The target is an ArsR family transcriptional regulator from Verrucomicrobiota.

Target sequence: MYAVPSSGNATPAFLFKTLADPTRLRLLNLLASGETCVCELTDTLRVVQPKVSRHLAHLKRAGLVETRREGRWMHYRWAQHGDPLVRHVLAGLREWMARDHRMNGERRRRDQVCCRTGRRRTKGISNK

Starting binder: QSEAERLEDMYAMIFRHVSAPLRELERRGEITAEQRRRLREEDEGAAEAELRRLGVTADLSEQ

Modelled complex:
């Protein structure tokens, strides 16, 4: 079950400051295609898990992501509930990410990482 | 394209998605008088410029 954001204060300034970090943008990019586990995120970003977890907590406080626990694994996805302003921000972010070459490349690389039960999408040969 | 240019494109894209929703909320009276004033003052790229300034300021303060 997903925990929906419940902080009452996703002001534009906080939301914008949350987006003004390269690592948090990369995390949002990797989550744009759907739910992703923390291990897949750390493997793709090549960032140690404690740092990834701190950034994800910041994103959750901003209302940008939701969490789901599965055993010892934490899964994250873009928020689908909560503040409408946040959802419109995410829509704009999704459109930008679809056009940005660096973001596209990193999503393709994520598709080749194998987490606990996932099959990499790829044959590798699809130029990822 | 430089990192700064990529971020400016991002901020512009976000602004296009939030500007109409914010104006609709004002039209419905669901936003306070001060919030309505701020939204009106963000017309024509002022909000985009402010979002860029906040992003730059946050980056510098984290160095």
């Amino acid at each position: 079950m997903y925990a929906v954001p419940s902080s009452g204060n996703a002001t534009p300034a906080f939301l914008f400051k949350t987006l003004a970090d390269p690592t948090r943008l990369r995390l949002l990019n990797l989550l744009a295609s759907g739910e992703t586990c923390v291990c897949e995120l750390t493997d793709t970003l090549r960032v140690v898990q404690p740092k990834v977890s701190r950034h994800l907590a910041h994103l959750k406080r901003a209302g940008l992501v939701e969490t789901r626990r599965e055993g010892r694994w934490m899964h994250y996805r873009w928020a689908q509930h909560g503040d409408p302003l946040v959802r419109h921000v995410l829509a704009g972010l999704r459109e930008w990410m679809a056009r940005d070459h660096r973001m596209n490349g990193e999503r393709r690389r994520r598709d080749q990482v194998c987490c606990r039960t996932g099959r990499r999408r790829t044959k590798g040969i699809s130029n990822k | 394209q430089s990192e700064a240019e990529r971020l400016e494109d991002m901020y512009a894209m976000i602004f296009r998605h939030v500007s109409a929703p914010l104006r609709e909320l004002e039209r419905r009276g669901e936003i306070t008088a001060e919030q309505r004033r701020r939204l009106r003052e963000e017309d024509e790229g002022a909000a985009e410029a402010e979002l860029r300034r906040l992003g730059v300021t946050a980056d510098l303060s984290e160095q």

All structures and changes in binding are computer predictions, not laboratory measurements.

## Round 1: R52P

The starting binder is the first reference, the design to beat. R52P replaces an arginine in its second helix that has no lasting target contact. Computed binding goes down, and the variant cannot be placed reliably on the target. Proline probably disrupts the helix.

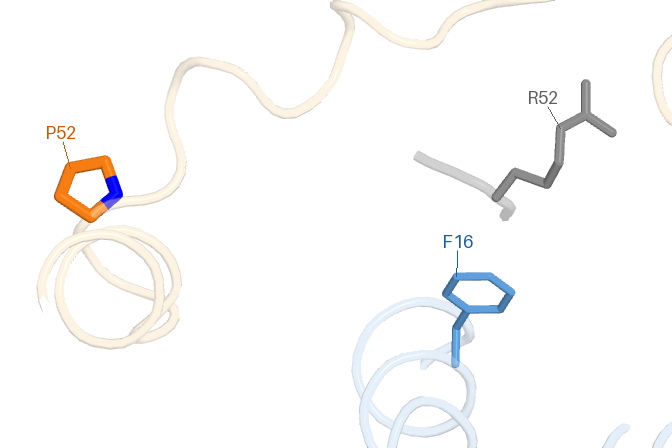
R52P overlaid on the reference pose near target F16, with the old side chain gray, the new one orange and target residues blue. The close-ups each come from a single predicted structure, whose polar contacts are dashed; the text goes by what most predictions agree on, which may be fewer bonds.

## Round 2: Y11L

Y11L changes a first-helix tyrosine that rests against target F16. The variant scores level with the reference and is not kept. Leucine still meets F16, while the binder shifts, gaining second-helix contacts with target F16, K17 and A20 but losing one with L85. These changes may offset each other.

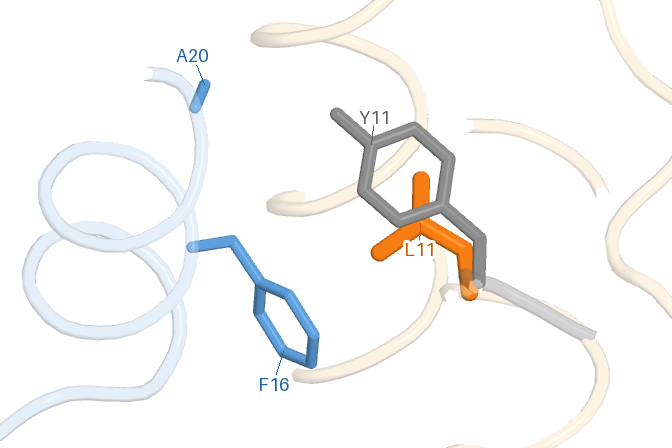
Y11L beside target F16 and A20.

## Round 3: L7D

L7D puts an acid in the first helix, where leucine only grazes target L25. Computed binding falls steeply, and no dependable pose emerges. A charge may be costly so near a hydrophobic surface, even where the original contact is light.

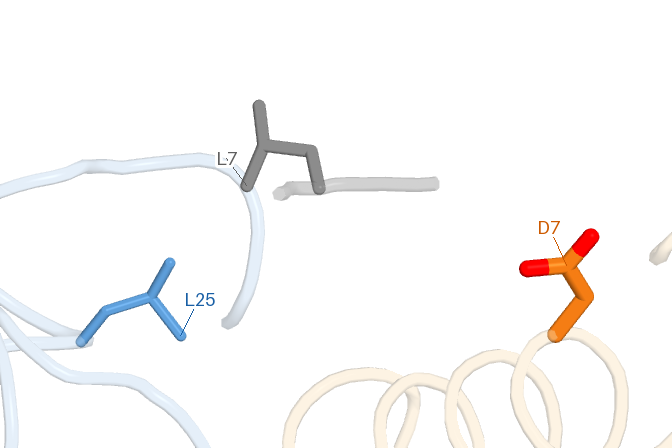
L7D overlaid on the reference pose near target L25.

## Round 4: Y11M

Y11M exchanges the ring lying against target F16 for a flexible side chain. Computed binding holds steady, and tyrosine stays. Methionine preserves the contact, suggesting that it does not require an aromatic ring.

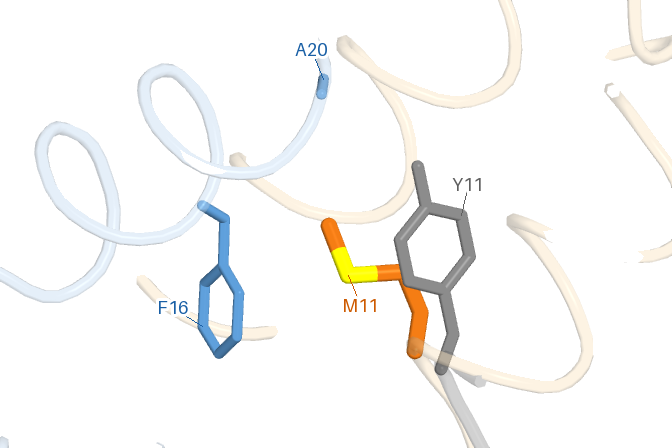
Y11M with target F16 and A20.

## Round 5: M13H

M13H alters a first-helix residue nestled among target G92, E95, W96 and R99. The variant scores below the reference, with its placement uncertain. A rigid, polar ring probably follows this surface less well than methionine.

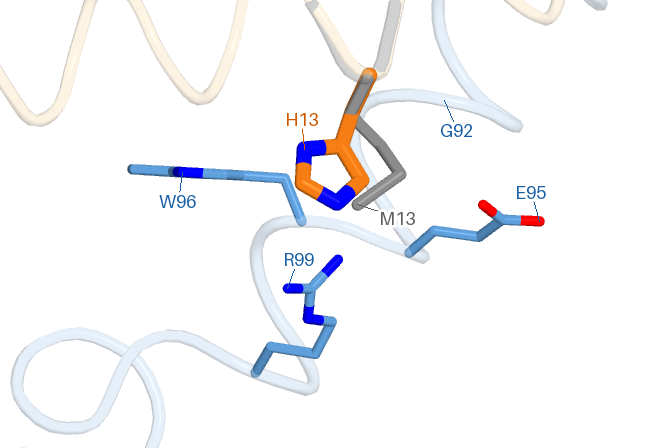
M13H among target G92, E95, W96 and R99.

## Round 6: M10A

M10A shortens a first-helix side chain that reaches target L25, L93 and W96. Computed binding goes down sharply, leaving no convincing pose. Alanine likely leaves this hydrophobic pocket unfilled.

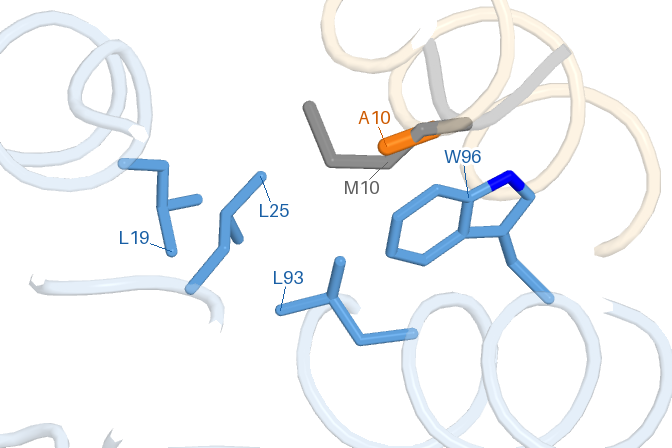
M10A facing target L19, L25, L93 and W96.

## Round 7: D9F/V18Q/D59N

D9F/V18Q/D59N changes two first-helix residues and one in a loop. D9 brushes target W96, V18 sits against target L85, H88 and V89, and D59 has no persistent partner. The variant scores far below the reference and lacks a reliable pose. Polar glutamine on a largely hydrophobic patch is a plausible cause, but the three effects cannot be separated.

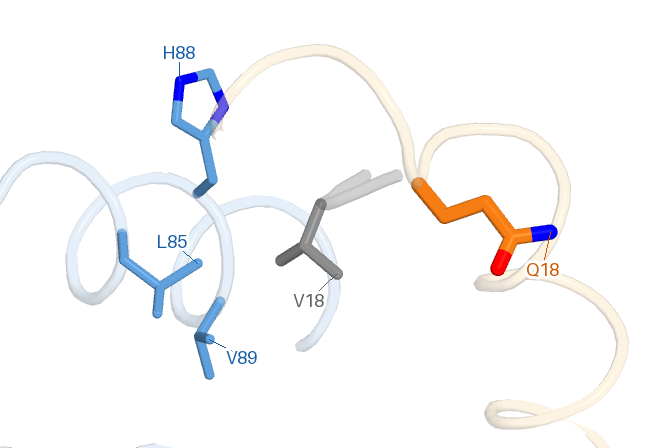
V18Q overlaid on the reference pose beside target L85, H88 and V89.

## Round 8: E3D/H17Y/D43Y

E3D/H17Y/D43Y spans both helices. In the first, E3 forms a salt bridge with target R102, while H17 lies on target A91 and G92 and hydrogen-bonds to E95. In the second, D43 makes no regular contact. Computed binding goes up greatly, and this variant becomes the reference.

D3 keeps the salt bridge, Y17 covers target A91, G92 and E95, and Y43 reaches target P12 and F16. The pose shifts, bringing binder E42 and A46 to target P12 and binder L25 to target Y2, while binder V18 leaves target L85 and H88. Recruiting the second helix may explain the gain, though no single mutation can be credited.

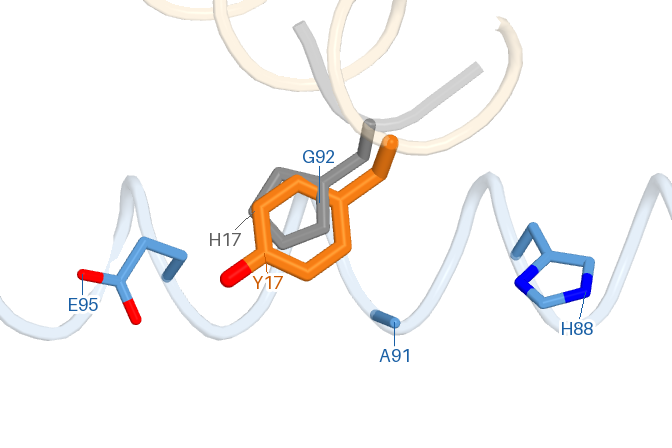
H17Y with target H88, A91, G92 and E95.

## Round 9: P21G

P21G removes a first-helix proline that leans on target H88. The variant scores below the reference and is set aside. Glycine only skims target L85 and H88, and the binder moves. Its Y11 and I14 gain contacts, but R6 loses target W96 and M10 loses target L19, losses that may outweigh the gains.

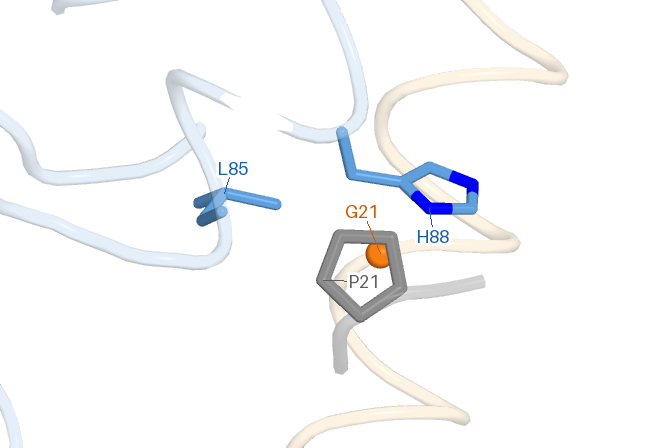
P21G near target L85 and H88, with the earlier binder overlaid on the new pose.

## Round 10: F15L

F15L replaces a first-helix phenylalanine with no consistent target contact. Computed binding goes up, and the mutation is carried forward. L15 meets target F16, and binder Y43 now also touches target L85. The smaller side chain may let the helices settle more snugly around F16.

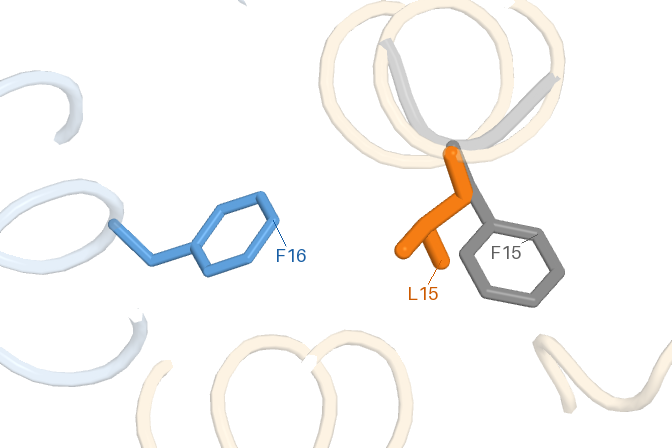
F15L beside target F16.

## Round 11: M10Y

M10Y introduces a ring where methionine now contacts target L19, L25, L93 and W96. The variant scores far below the reference, with no trustworthy pose. Together with the alanine result, this suggests a pocket that must be filled but cannot accommodate a bulky ring with a polar tip.

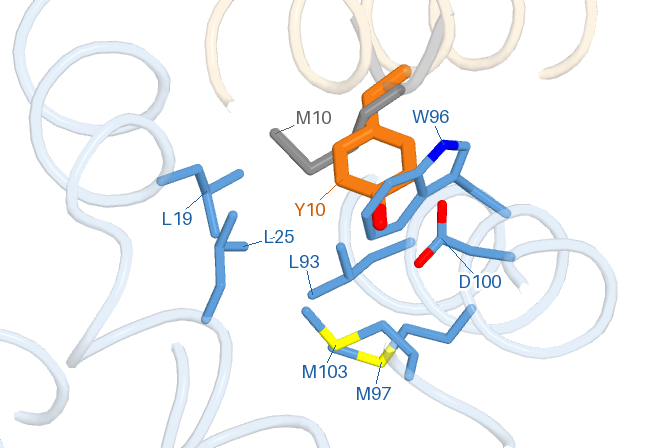
M10Y overlaid on the reference pose among target residues including L19, L25, L93 and W96.

## Round 12: P21G

P21G is now made on the reference carrying L15, where proline still rests on target H88. Computed binding goes up, giving a new reference. Glycine again makes only faint contact with target L85 and H88. This time binder L25 gains target L85, and binder loop residue E30 meets target M1 and hydrogen-bonds to the backbone of Y2, while binder L7 loses target A20.

Removing proline may free the helix end and loop to approach the target. Only F15L distinguishes this background from that of round 9, so one mutation can reverse the predicted effect of another.

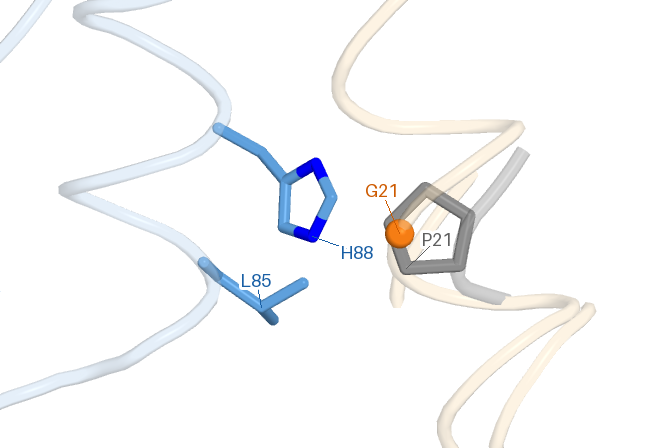
P21G beside target L85 and H88.

## Round 13: R6L

R6L replaces a first-helix arginine that lies against target W96 and R102 and forms a salt bridge with D100. Computed binding is essentially unchanged, so arginine remains. Leucine hardly reaches these residues, though binder L7 regains target A20. Losing the bridge may be balanced by relieving repulsion from R102.

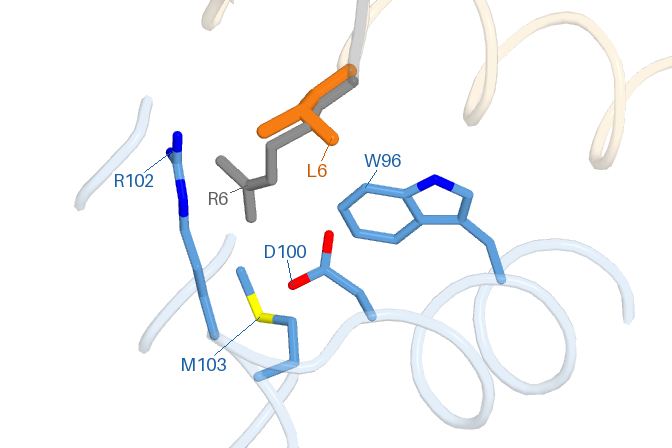
R6L with target W96, D100, R102 and M103.

## Round 14: L39K

L39K adds a charge to the second helix, where leucine touches target V4. The variant scores on a par with the reference and is not adopted. Lysine lies against target L85 instead, and binder L7 gains a contact while binder L25 and E30 lose some. Lysine's long hydrocarbon stem may partly stand in for leucine.

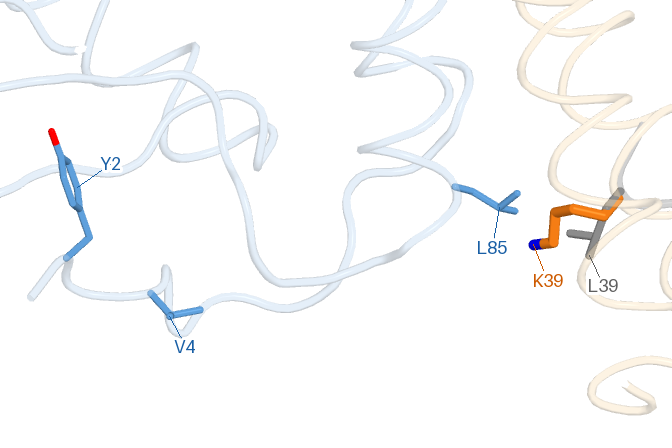
L39K near target Y2, V4 and L85.

## Round 15: D3E/Y11W/Y17V

D3E/Y11W/Y17V alters the first helix. D3 pairs with target R102, Y11 touches target F16 and hydrogen-bonds to its backbone, and Y17 covers target A91, G92 and E95. Computed binding goes down a long way.

In the shifted pose, E3 has no stable partner, W11 meets target F16 and A20, and V17 meets target V89, G92 and L93. Binder R6 loses target W96 and D100. Adding bulk at one position while removing it at another may displace the helix, but the individual contributions are unknown.

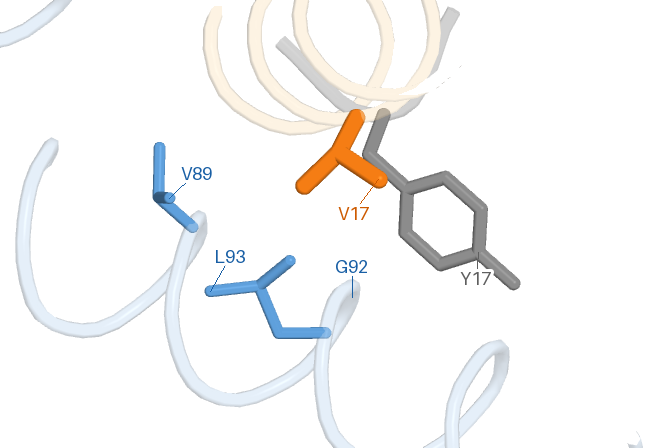
Y17V near target V89, G92 and L93, with the earlier binder overlaid on the new pose.

## Round 16: Y11F

Y11F removes the hydroxyl from the tyrosine that contacts target F16 and bonds to its backbone. The variant scores about even with the reference, which stands. The ring still meets F16, and binder I14 and E30 add contacts with target L93 and Y2, respectively. The hydrogen bond appears dispensable.

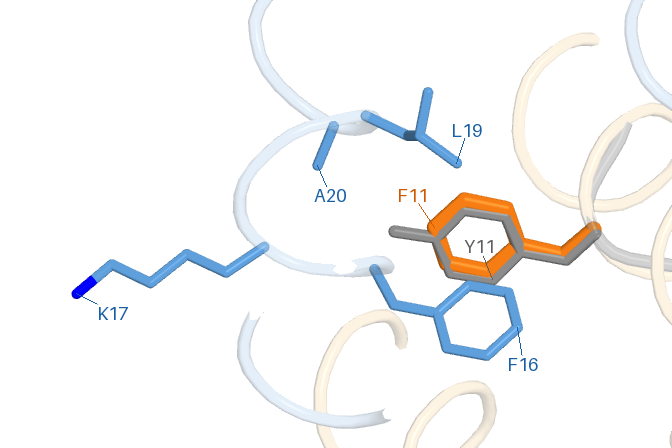
Y11F with target F16, K17, L19 and A20.

## Round 17: L15T

L15T places a smaller, more polar residue where leucine touches target F16. Computed binding hardly moves, and leucine is retained. Threonine keeps that contact, binder I14 gains target L93, and binder V18 gains target H88, while binder R53 nears the like-charged target K17. Both leucine and threonine may fit here because they are smaller than phenylalanine.

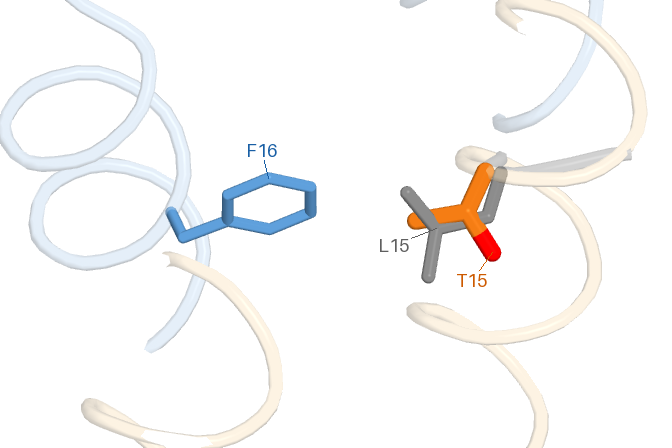
L15T beside target F16.

## What the predictions favor

The best design is the round 12 variant, E3D/F15L/H17Y/P21G/D43Y. It scores far above the starting binder, and its interface is predicted with confidence.

Final binder: QSDAERLEDMYAMILRYVSAGLRELERRGEITAEQRRRLREEYEGAAEAELRRLGVTADLSEQ

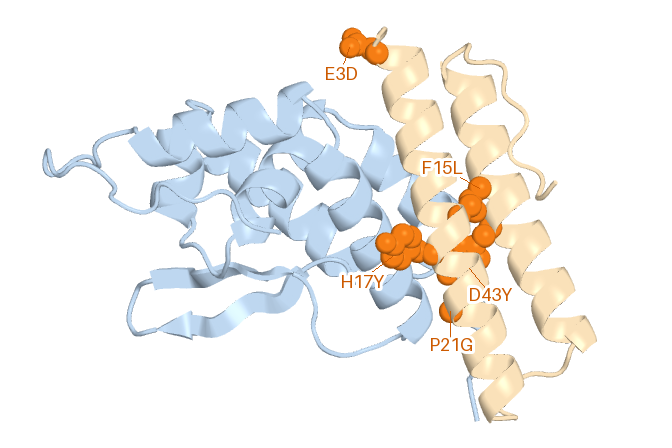
The final complex, with the target pale blue, the binder pale orange and side chains that differ from the start as orange spheres.

The predictions favor a hydrophobic face on the binder's first helix. Methionine suits position 10, in the pocket of target L19, L25, L93 and W96, and position 13, alongside target W96. Leucine at 7 and valine at 18 are worth keeping, although the evidence for valine comes from a combined mutation. Tyrosines at 17 and 43 with aspartate at 3 are favored as a set, covering the surface around target G92, bringing the second helix to target P12 and F16, and pairing with target R102.

Near target F16, binder position 11 accepts tyrosine, phenylalanine, leucine or methionine, and position 15 takes leucine or threonine. Glycine at 21 helps with L15 but hurts with F15. Positions 6 and 39 each tolerate the one substitution tried. The predictions argue against an acid at 7, alanine or tyrosine at 10, histidine at 13, and proline at 52 in the second helix.